# Mutating a nanobody against the thioesterase PaaI

The target is the bacterial acyl-coenzyme A thioesterase PaaI: MDDPNITYAREIVAKDPMASFLGIRLEEVRRAYARLSVEVRPEYLNAHDRAHGMILSSMIDQAAAVAANSMEDDVLLVELKINYLAAAVPGERITAEARPVDIKKSLSLWTVDVRGASGTLVATGHALGYHRIRNKREGKKGGR

The starting nanobody, numbered sequentially along its chain: EVQLVESGGGLVQAGGSLRLSCVASGITKLRYSVAWYRQPPGNERDWVATIYLRFIKSADSVKGRFTVSRDNAKNTLYLQMNSLEPEDTATYYCWDHQEGIWGQGTLVTVSS

Structure prediction before any mutation:
Amino acid sequence: MDDPNITYAREIVAKDPMASFLGIRLEEVRRAYARLSVEVRPEYLNAHDRAHGMILSSMIDQAAAVAANSMEDDVLLVELKINYLAAAVPGERITAEARPVDIKKSLSLWTVDVRGASGTLVATGHALGYHRIRNKREGKKGGR
Amino acid sequence: EVQLVESGGGLVQAGGSLRLSCVASGITKLRYSVAWYRQPPGNERDWVATIYLRFIKSADSVKGRFTVSRDNAKNTLYLQMNSLEPEDTATYYCWDHQEGIWGQGTLVTVSS
């Protein structure tokens, strides 16, 4: 059974042009959950030869977007708050996991942790999702 | 009110082709993420292909054989099915992700 919301999150959101460009790989998506990974490429390094905050921010943004769009609503992220806690090194595969803090009708709040290959918490963040209300006329086929 | 109506299904021999259409009607139009799904007899509904704005994603089982497209002027989603095989036999449904609605389905039967 292909849940169209999980399919959308997996095939559209997780594989969008930015994620594809950055090489971000989807490891798992379930309802209100996503886990992604990426290898720290030379192009992602800051002046200290460590993963730039921009790739960490991209991982958090993408993980939250995939998780939020695995549900019934079409969700746009409207706020991202991030704390950068430890360095990740070139060649390291870092992993982001998004989980819900709270899901309301019009808003949802997500936490995302980014961990290095050793499990060290590299960054953590919160993402606020704005829910666009869908037409909930399930079972209605044909027009009026 | 938005409704989705599929058409173009029928009986075709293996190796043949069909083109399915899904027309949105009512006071709104097809949104930016629209998809085809199929339900083989006695089985669950499976994803076939999605068109999201300008890019397309397809299930591995139909890549190279099926092409999804849309005509915004006609408010229509299409599925061109080539090199059909008996395992493609199913009821085909369109899905509008933003509206969260299904069409009624159109039956495709592929005979040996």
């Amino acid at each position: 059974m292909d849940d169209p919301n999980i399919t959308y999150a997996r095939e559209i959101v997780a594989k969008d042009p930015m994620a594809s460009f950055l090489g971000i790989r989807l490891e798992e998506v379930r309802r209100a959950y996503a886990r992604l990974s990426v290898e720290v490429r030379p192009e992602y390094l800051n002046a200290h030869d460590r993963a730039h905050g921009m790739i960490l921010s991209s991982m958090i943004d993408q993980a939250a977007a995939v998780a939020a769009n695995s549900m019934e609503d079409d969700v746009l992220l409207v706020e991202l708050k991030i704390n950068y806690l430890a360095a990740a090194v070139p060649g390291e595969r870092i992993t982001a996991e998004a989980r819900p803090v709270d899901i309301k009708k019009s808003l949802s709040l997500w936490t995302v942790d980014v961990r290095g290959a050793s499990g060290t918490l590299v960054a953590t963040g919160h993402a606020l999702g704005y829910h666009r209300i869908r037409n909930k006329r399930e079972g209605k086929k044909g027009g009026r | 009110e938005v409704q989705l109506v599929e058409s173009g299904g029928g009986l075709v021999q293996a190796g043949g082709s069909l083109r399915l259409s899904c027309v949105a009607s009512g006071i709104t139009k097809l949104r930016y993420s629209v998809a085809w799904y199929r339900q083989p007899p006695g089985n669950e509904r499976d994803w076939v292909a999605t068109i999201y704005l300008r890019f397309i994603k397809s299930a591995d089982s139909v890549k190279g054989r099926f092409t999804v497209s849309r005509d915004n002027a006609k408010n229509t989603l299409y599925l061109q099915m080539n090199s059909l095989e008996p395992e493609d036999t199913a009821t085909y449904y369109c899905w509008d992700h933003q509206e969260g609605i299904w069409g009624q389905g159109t039956l495709v039967t592929v005979s040996s």

Every structure and binding effect here comes from a computer model's assessment of the interface, not from measurement.

## H97R

What happens when arginine replaces His97 in the binder's CDR3? Predicted affinity increases, and this variant becomes the running best.

Histidine rests against the target's helical Asn5 and Tyr8 and hydrogen-bonds to its Arg134. With the binder slightly repositioned, arginine keeps Tyr8, hydrogen-bonds to Asn5, Asn69 and the backbone of Asn69, Met71 and Asp73, and forms a salt bridge with Asp74. Its long, positively charged hydrogen-bond donor seems to suit this acidic loop, despite the nearby Arg134 and lost backbone bonds to the target's Asp2.

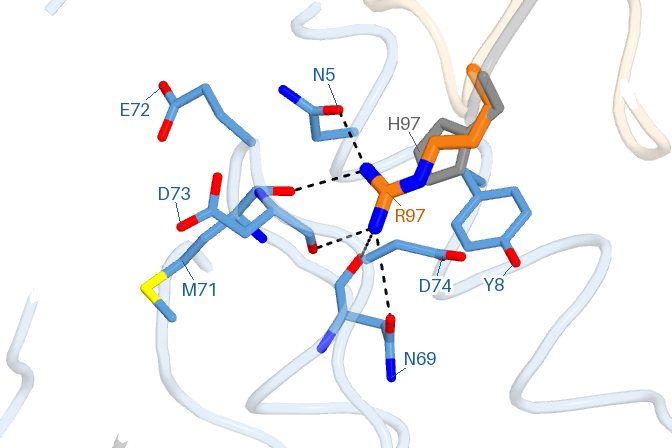
H97R near the target's Asn5, Tyr8 and Asp74, with the old side chain gray, the new one orange and target residues blue. In every panel, a dashed line is a polar contact in that particular model; the discussion ignores those that don't recur across predictions.

## R97S

Can serine serve at the same position? The variant is a far poorer predicted binder, and Arg97 stays. No reliable binding arrangement emerges. Serine can hydrogen-bond, but is probably too short to link the target's Asn5 with its Met71–Asp74 loop.

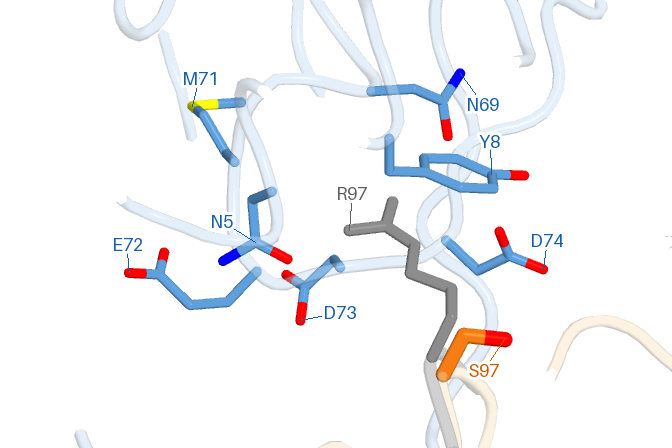
R97S laid onto the earlier pose, beside the target's Asn5, Tyr8 and Asp74.

## Y32R

How does arginine fare in place of Tyr32 in CDR1? Predicted affinity is essentially unchanged, so the mutation is not kept. Tyrosine hydrogen-bonds to the target's Asp74 and Arg132. Arginine forms a salt bridge with the first but brings positive charge near the second, and these effects may cancel.

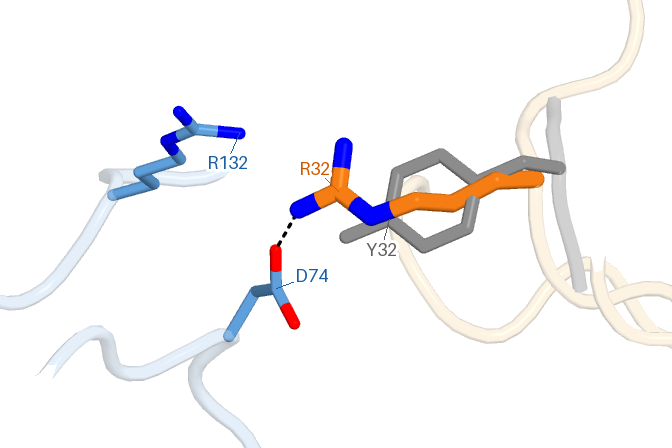
Y32R with the target's Asp74 and Arg132.

## F55I and G100Q

What about isoleucine at 55 in CDR2 together with glutamine at 100 in CDR3? Predicted affinity increases sharply, and both join the running best.

Phe55 has no consistent contact at this stage, and Ile55 only grazes the target's Pro17. Gly100 just brushes the target's Arg134, whereas Gln100 lies against Glu72 and Arg134 and hydrogen-bonds to Asn5 and the Glu72 backbone. Glutamine's amide thus bridges helix and loop, a plausible source of the gain, though the paired change cannot assign credit.

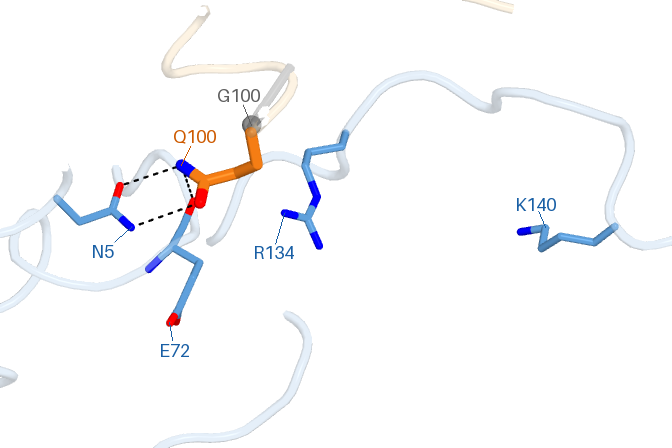
G100Q with the target's Asn5, Glu72 and Arg134.

## R97T

Can threonine stand in for the binder's Arg97? Predicted affinity falls steeply, and arginine remains. The model cannot place this variant with confidence. A short, branched side chain presumably cannot reproduce arginine's bonds to the target's Asn5, Met71, Asp73 and Asp74.

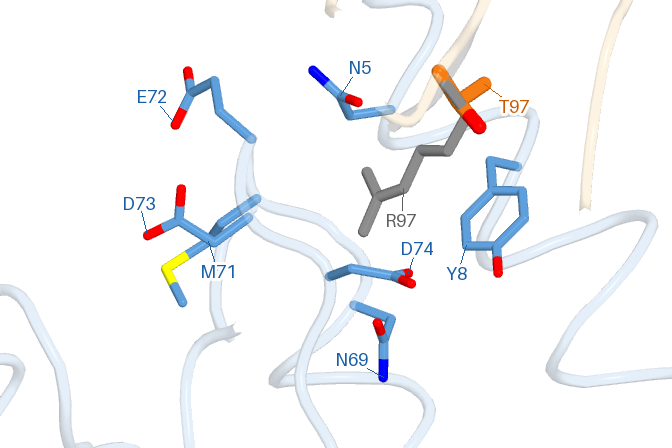
R97T laid onto the earlier pose, near the target's Asn5, Met71, Asp73 and Asp74.

## R97A

And alanine at 97? This is a much poorer predicted binder and is discarded. Its placement is uncertain, but a methyl group offers no hydrogen bonds and little surface for the target's Tyr8.

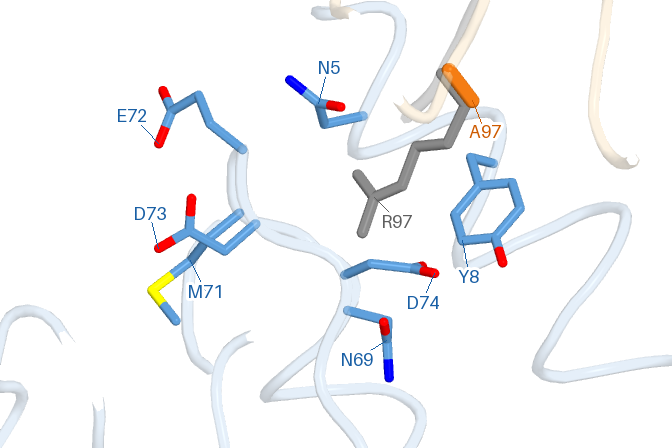
R97A laid onto the earlier pose, near the target's Tyr8 and Asp74.

## Q98I

What does isoleucine do at Gln98 in CDR3? Predicted affinity holds level, and the running best stands. Glutamine skims the target's Asp74 and Arg134. Isoleucine settles against Asp74, while the binder's Arg97 loses its salt bridge there. The new packing may compensate, or that bridge may be only part of arginine's value.

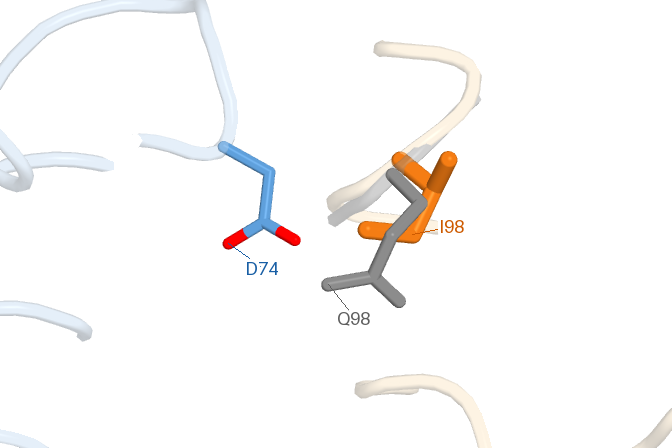
Q98I beside the target's Asp74.

## T28N

Does swapping Thr28 in CDR1 for asparagine matter? Predicted affinity hardly moves, so threonine stays. It has no lasting contact, and asparagine only just reaches the target's Arg137, suggesting a peripheral position.

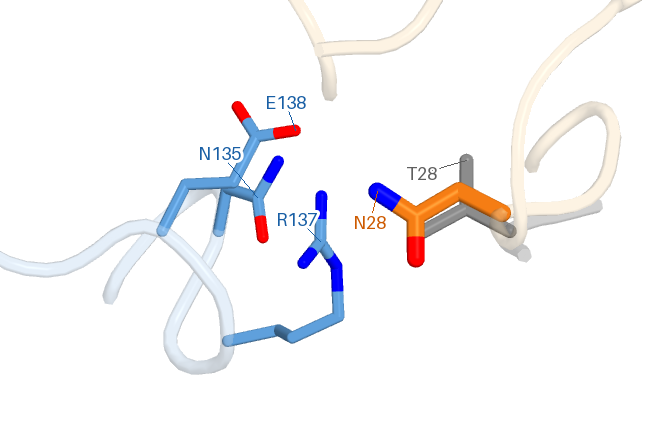
T28N near the target's Asn135, Arg137 and Glu138.

## R31N

What if Arg31 in CDR1 becomes asparagine? The variant is a comparable predicted binder and is not adopted. Either residue merely brushes the target's Asn135, so the charge appears to contribute little.

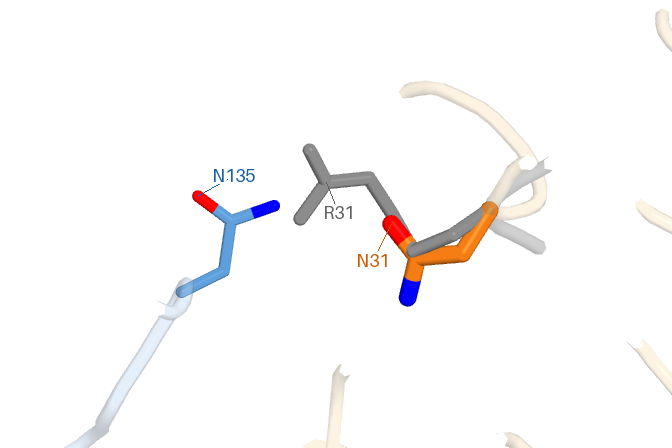
R31N beside the target's Asn135.

## R97S and E99R

What comes of serine at 97 with arginine at 99, both in CDR3? Predicted affinity decreases drastically, and neither is kept. The model finds no dependable complex. The pair removes Arg97's network and the binder's Glu99 salt bridge to the target's Arg137. R97S was already damaging alone, so E99R's own effect is unclear, but an arginine two positions along provides no rescue.

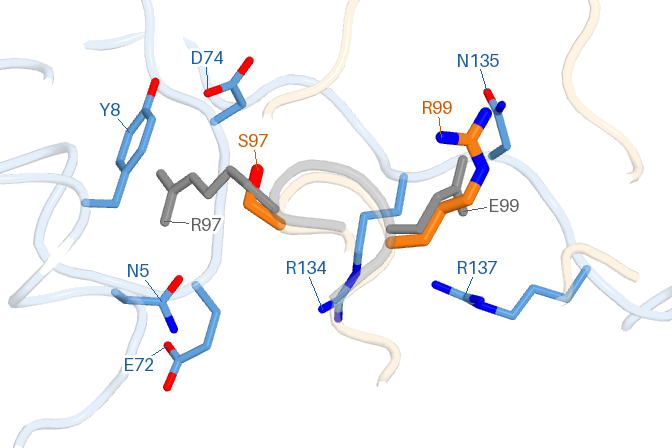
R97S and E99R laid onto the earlier pose, near the target's Asn5, Asp74 and Arg137.

## Q98R

How does arginine do at the binder's position 98? Predicted affinity stays about the same, and Gln98 is retained. Glutamine's light contact gives way to a salt bridge with the target's Asp74, but the charge also approaches its Arg132. The binder's Tyr32 loses its hydrogen bonds to both, while Ser33 meets the target's Tyr8. This looks like an even trade.

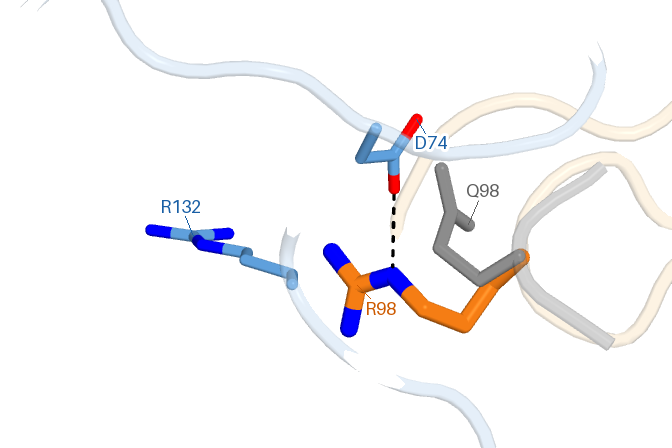
Q98R with the target's Asp74 and Arg132.

## Q100H

Can histidine replace the binder's Gln100? The result is a far poorer predicted binder, so glutamine stays. Histidine preserves the contacts with the target's Glu72 and Arg134 but misses the hydrogen bond to Asn5. The binder's Trp95 also loses Asn5, and its Glu44 nears the similarly charged target Asp2. A rigid ring may be unable to serve helix and loop together.

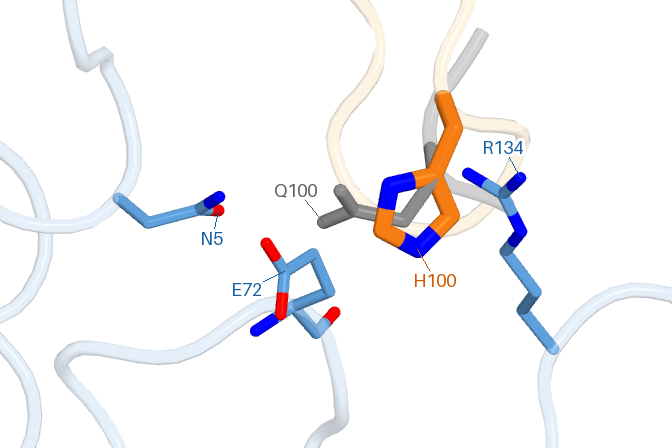
Q100H with the target's Asn5, Glu72 and Arg134.

## Q100D

What about aspartate there? Predicted affinity drops heavily, and the mutation is dropped. Aspartate touches the target's Arg134 but loses Asn5 and Glu72, and the binder's Trp95 again leaves Asn5. Small contacts appear elsewhere without compensating. Shorter than glutamine and unable to donate a side-chain hydrogen bond, aspartate seems ill suited to this acidic loop.

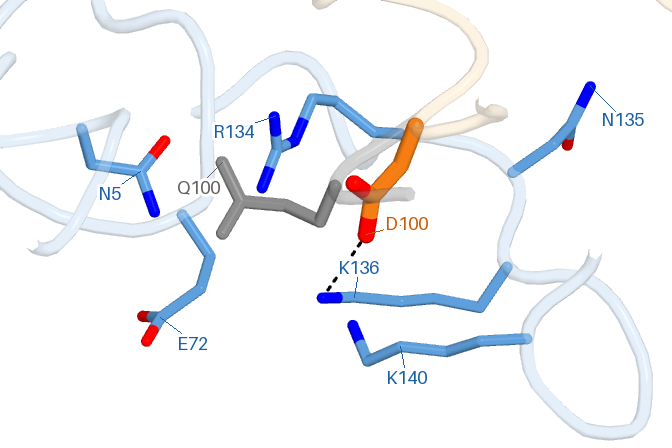
Q100D near the target's Asn5, Glu72 and Arg134.

## Y32G

What happens when glycine takes the place of Tyr32 in CDR1? The variant is a better predicted binder and becomes the running best.

Tyrosine's hydrogen bonds to the target's Asp74 and Arg132 disappear, and glycine makes no regular contact. The binder's Ser33 now meets the target's Tyr8, but that also happened with Q98R without benefit. The contacts do not explain the gain, though less bulk or a more flexible CDR1 might.

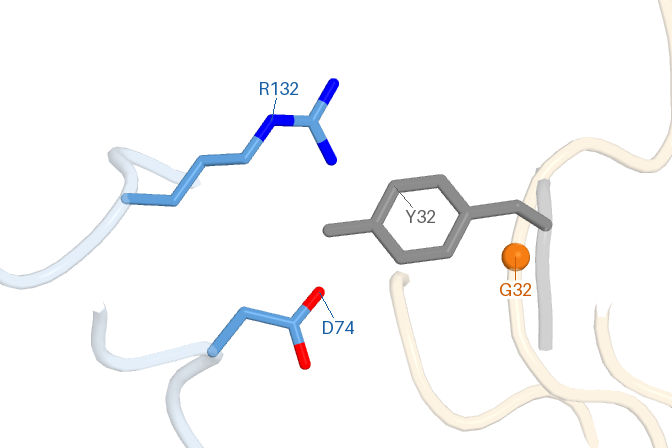
Y32G with the target's Asp74 and Arg132.

## Y52T and R97Q

How does threonine at 52 in CDR2 combine with glutamine at 97 in CDR3? Predicted affinity plunges, and both are rejected. No trustworthy arrangement is found. The pair removes the binder's aromatic ring from the target's Ile12 and its positive charge from Asp74. Earlier results make position 97 a suspect, but the effects cannot be separated.

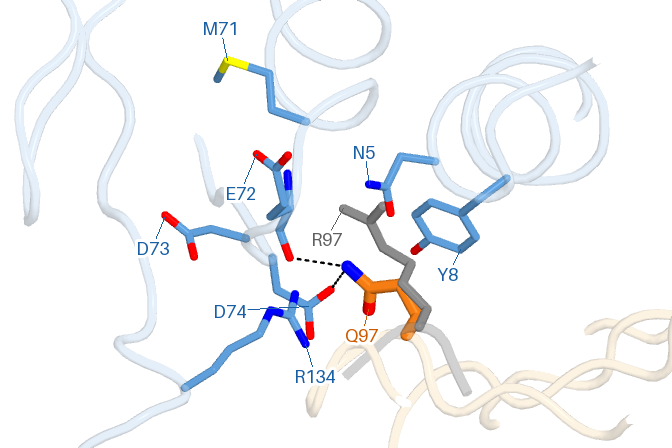
R97Q near the target's Asn5, Tyr8 and Asp74.

## I55N and Q100N

What if the binder has asparagine at both 55 and 100? Predicted affinity decreases, leaving the running best as it is. Asn55 sits more closely against the target's Ile12 than isoleucine did. Asn100, one carbon shorter than glutamine, loses the target's Asn5 and Glu72 and only grazes Arg134. Insufficient reach would fit the other variants at 100, although neither mutation is isolated here.

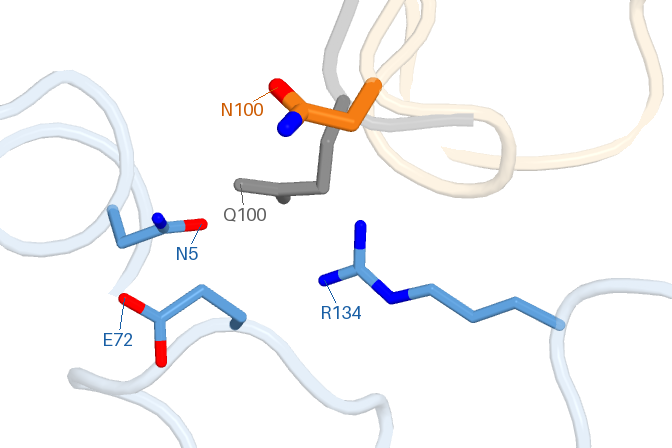
Q100N with the target's Asn5, Glu72 and Arg134.

## R97M

Can methionine take over from the binder's Arg97? It gives a much poorer predicted binder, with no convincing placement, and is set aside. Methionine is long but lacks the charge and donors that engage the target's Asn5 and Met71–Asp74 loop, suggesting that length alone is insufficient.

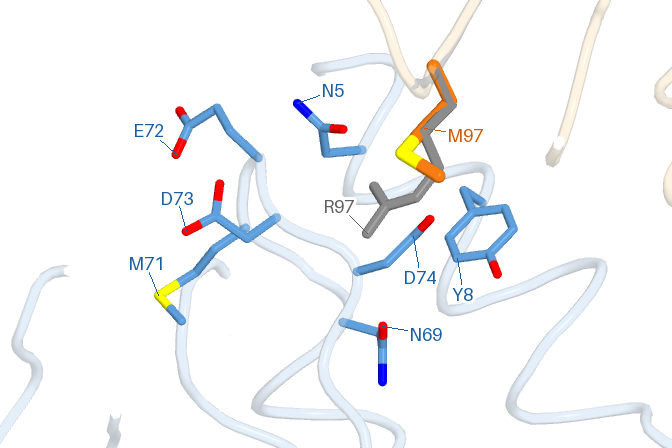
R97M laid onto the earlier pose, near the target's Asn5, Met71, Asp73 and Asp74.

## S33L and E99D

What follows from leucine at 33 in CDR1 and aspartate at 99 in CDR3? Predicted affinity decreases, and neither is carried forward. Leucine adds the target's Ile12 to serine's Tyr8 contact, while position 99 swaps a faint contact with the target's Asn135 for one with Arg134. The binder moves, and its Trp102 loses the target's Met1. Leucine's bulk could be responsible, but either mutation may contribute.

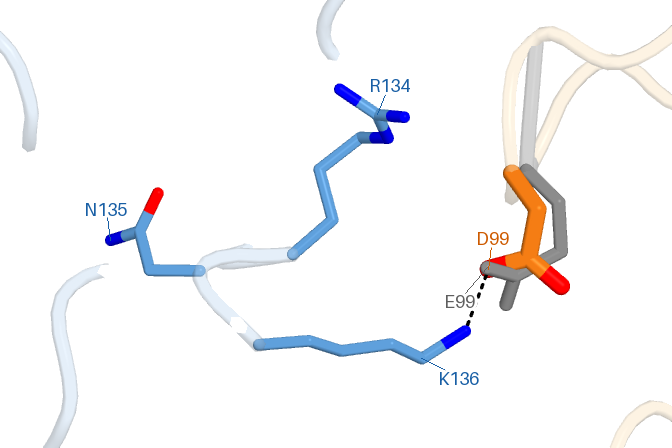
E99D near the target's Arg134, Asn135 and Lys136.

## What PaaI wants from a binder

The best design overall carries Y32G, F55I, H97R and G100Q. It has a confidently modelled interface and far higher predicted affinity than the start.

Its sequence is: EVQLVESGGGLVQAGGSLRLSCVASGITKLRGSVAWYRQPPGNERDWVATIYLRIIKSADSVKGRFTVSRDNAKNTLYLQMNSLEPEDTATYYCWDRQEQIWGQGTLVTVSS

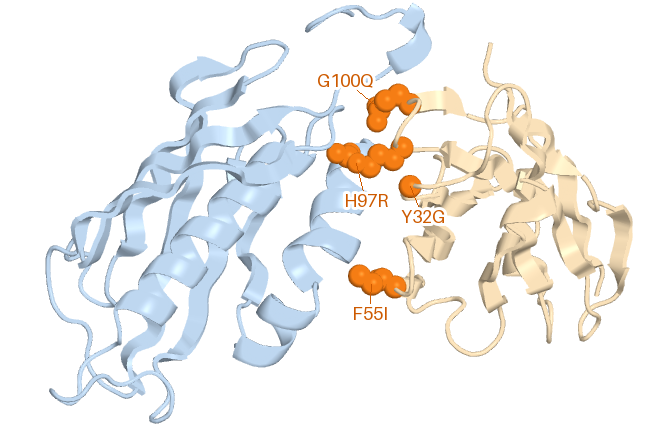
The final complex, with the target pale blue, the binder pale orange and side chains that differ from the start as orange spheres.

The predictions favor long, polar CDR3 side chains that tie the target's N-terminal helix to its Met71–Asp74 loop. At binder position 97 that means arginine, which engages the target's Asn5, Tyr8, loop backbone and Asp74. At 100 it means glutamine, which reaches both Asn5 and the Glu72 backbone.

Around them, the binder's Tyr37, Trp95 and Trp102 cover the target's Pro4, its Trp47 meets Thr7 and Glu11, and its Thr50, Tyr52 and Lys57 surround Ile12. Binder residues Glu44 and Arg45 hold the target's Met1. These supporting contacts, many of them aromatic, are not tested individually.

The predictions also favor glycine at binder position 32 and tolerate the changes tried at 28, 31 and 98, while extra salt bridges to the target's Asp74 bring no gain. They argue against small or hydrophobic residues at 97, and against side chains at 100 that fail to reach the target's Asn5.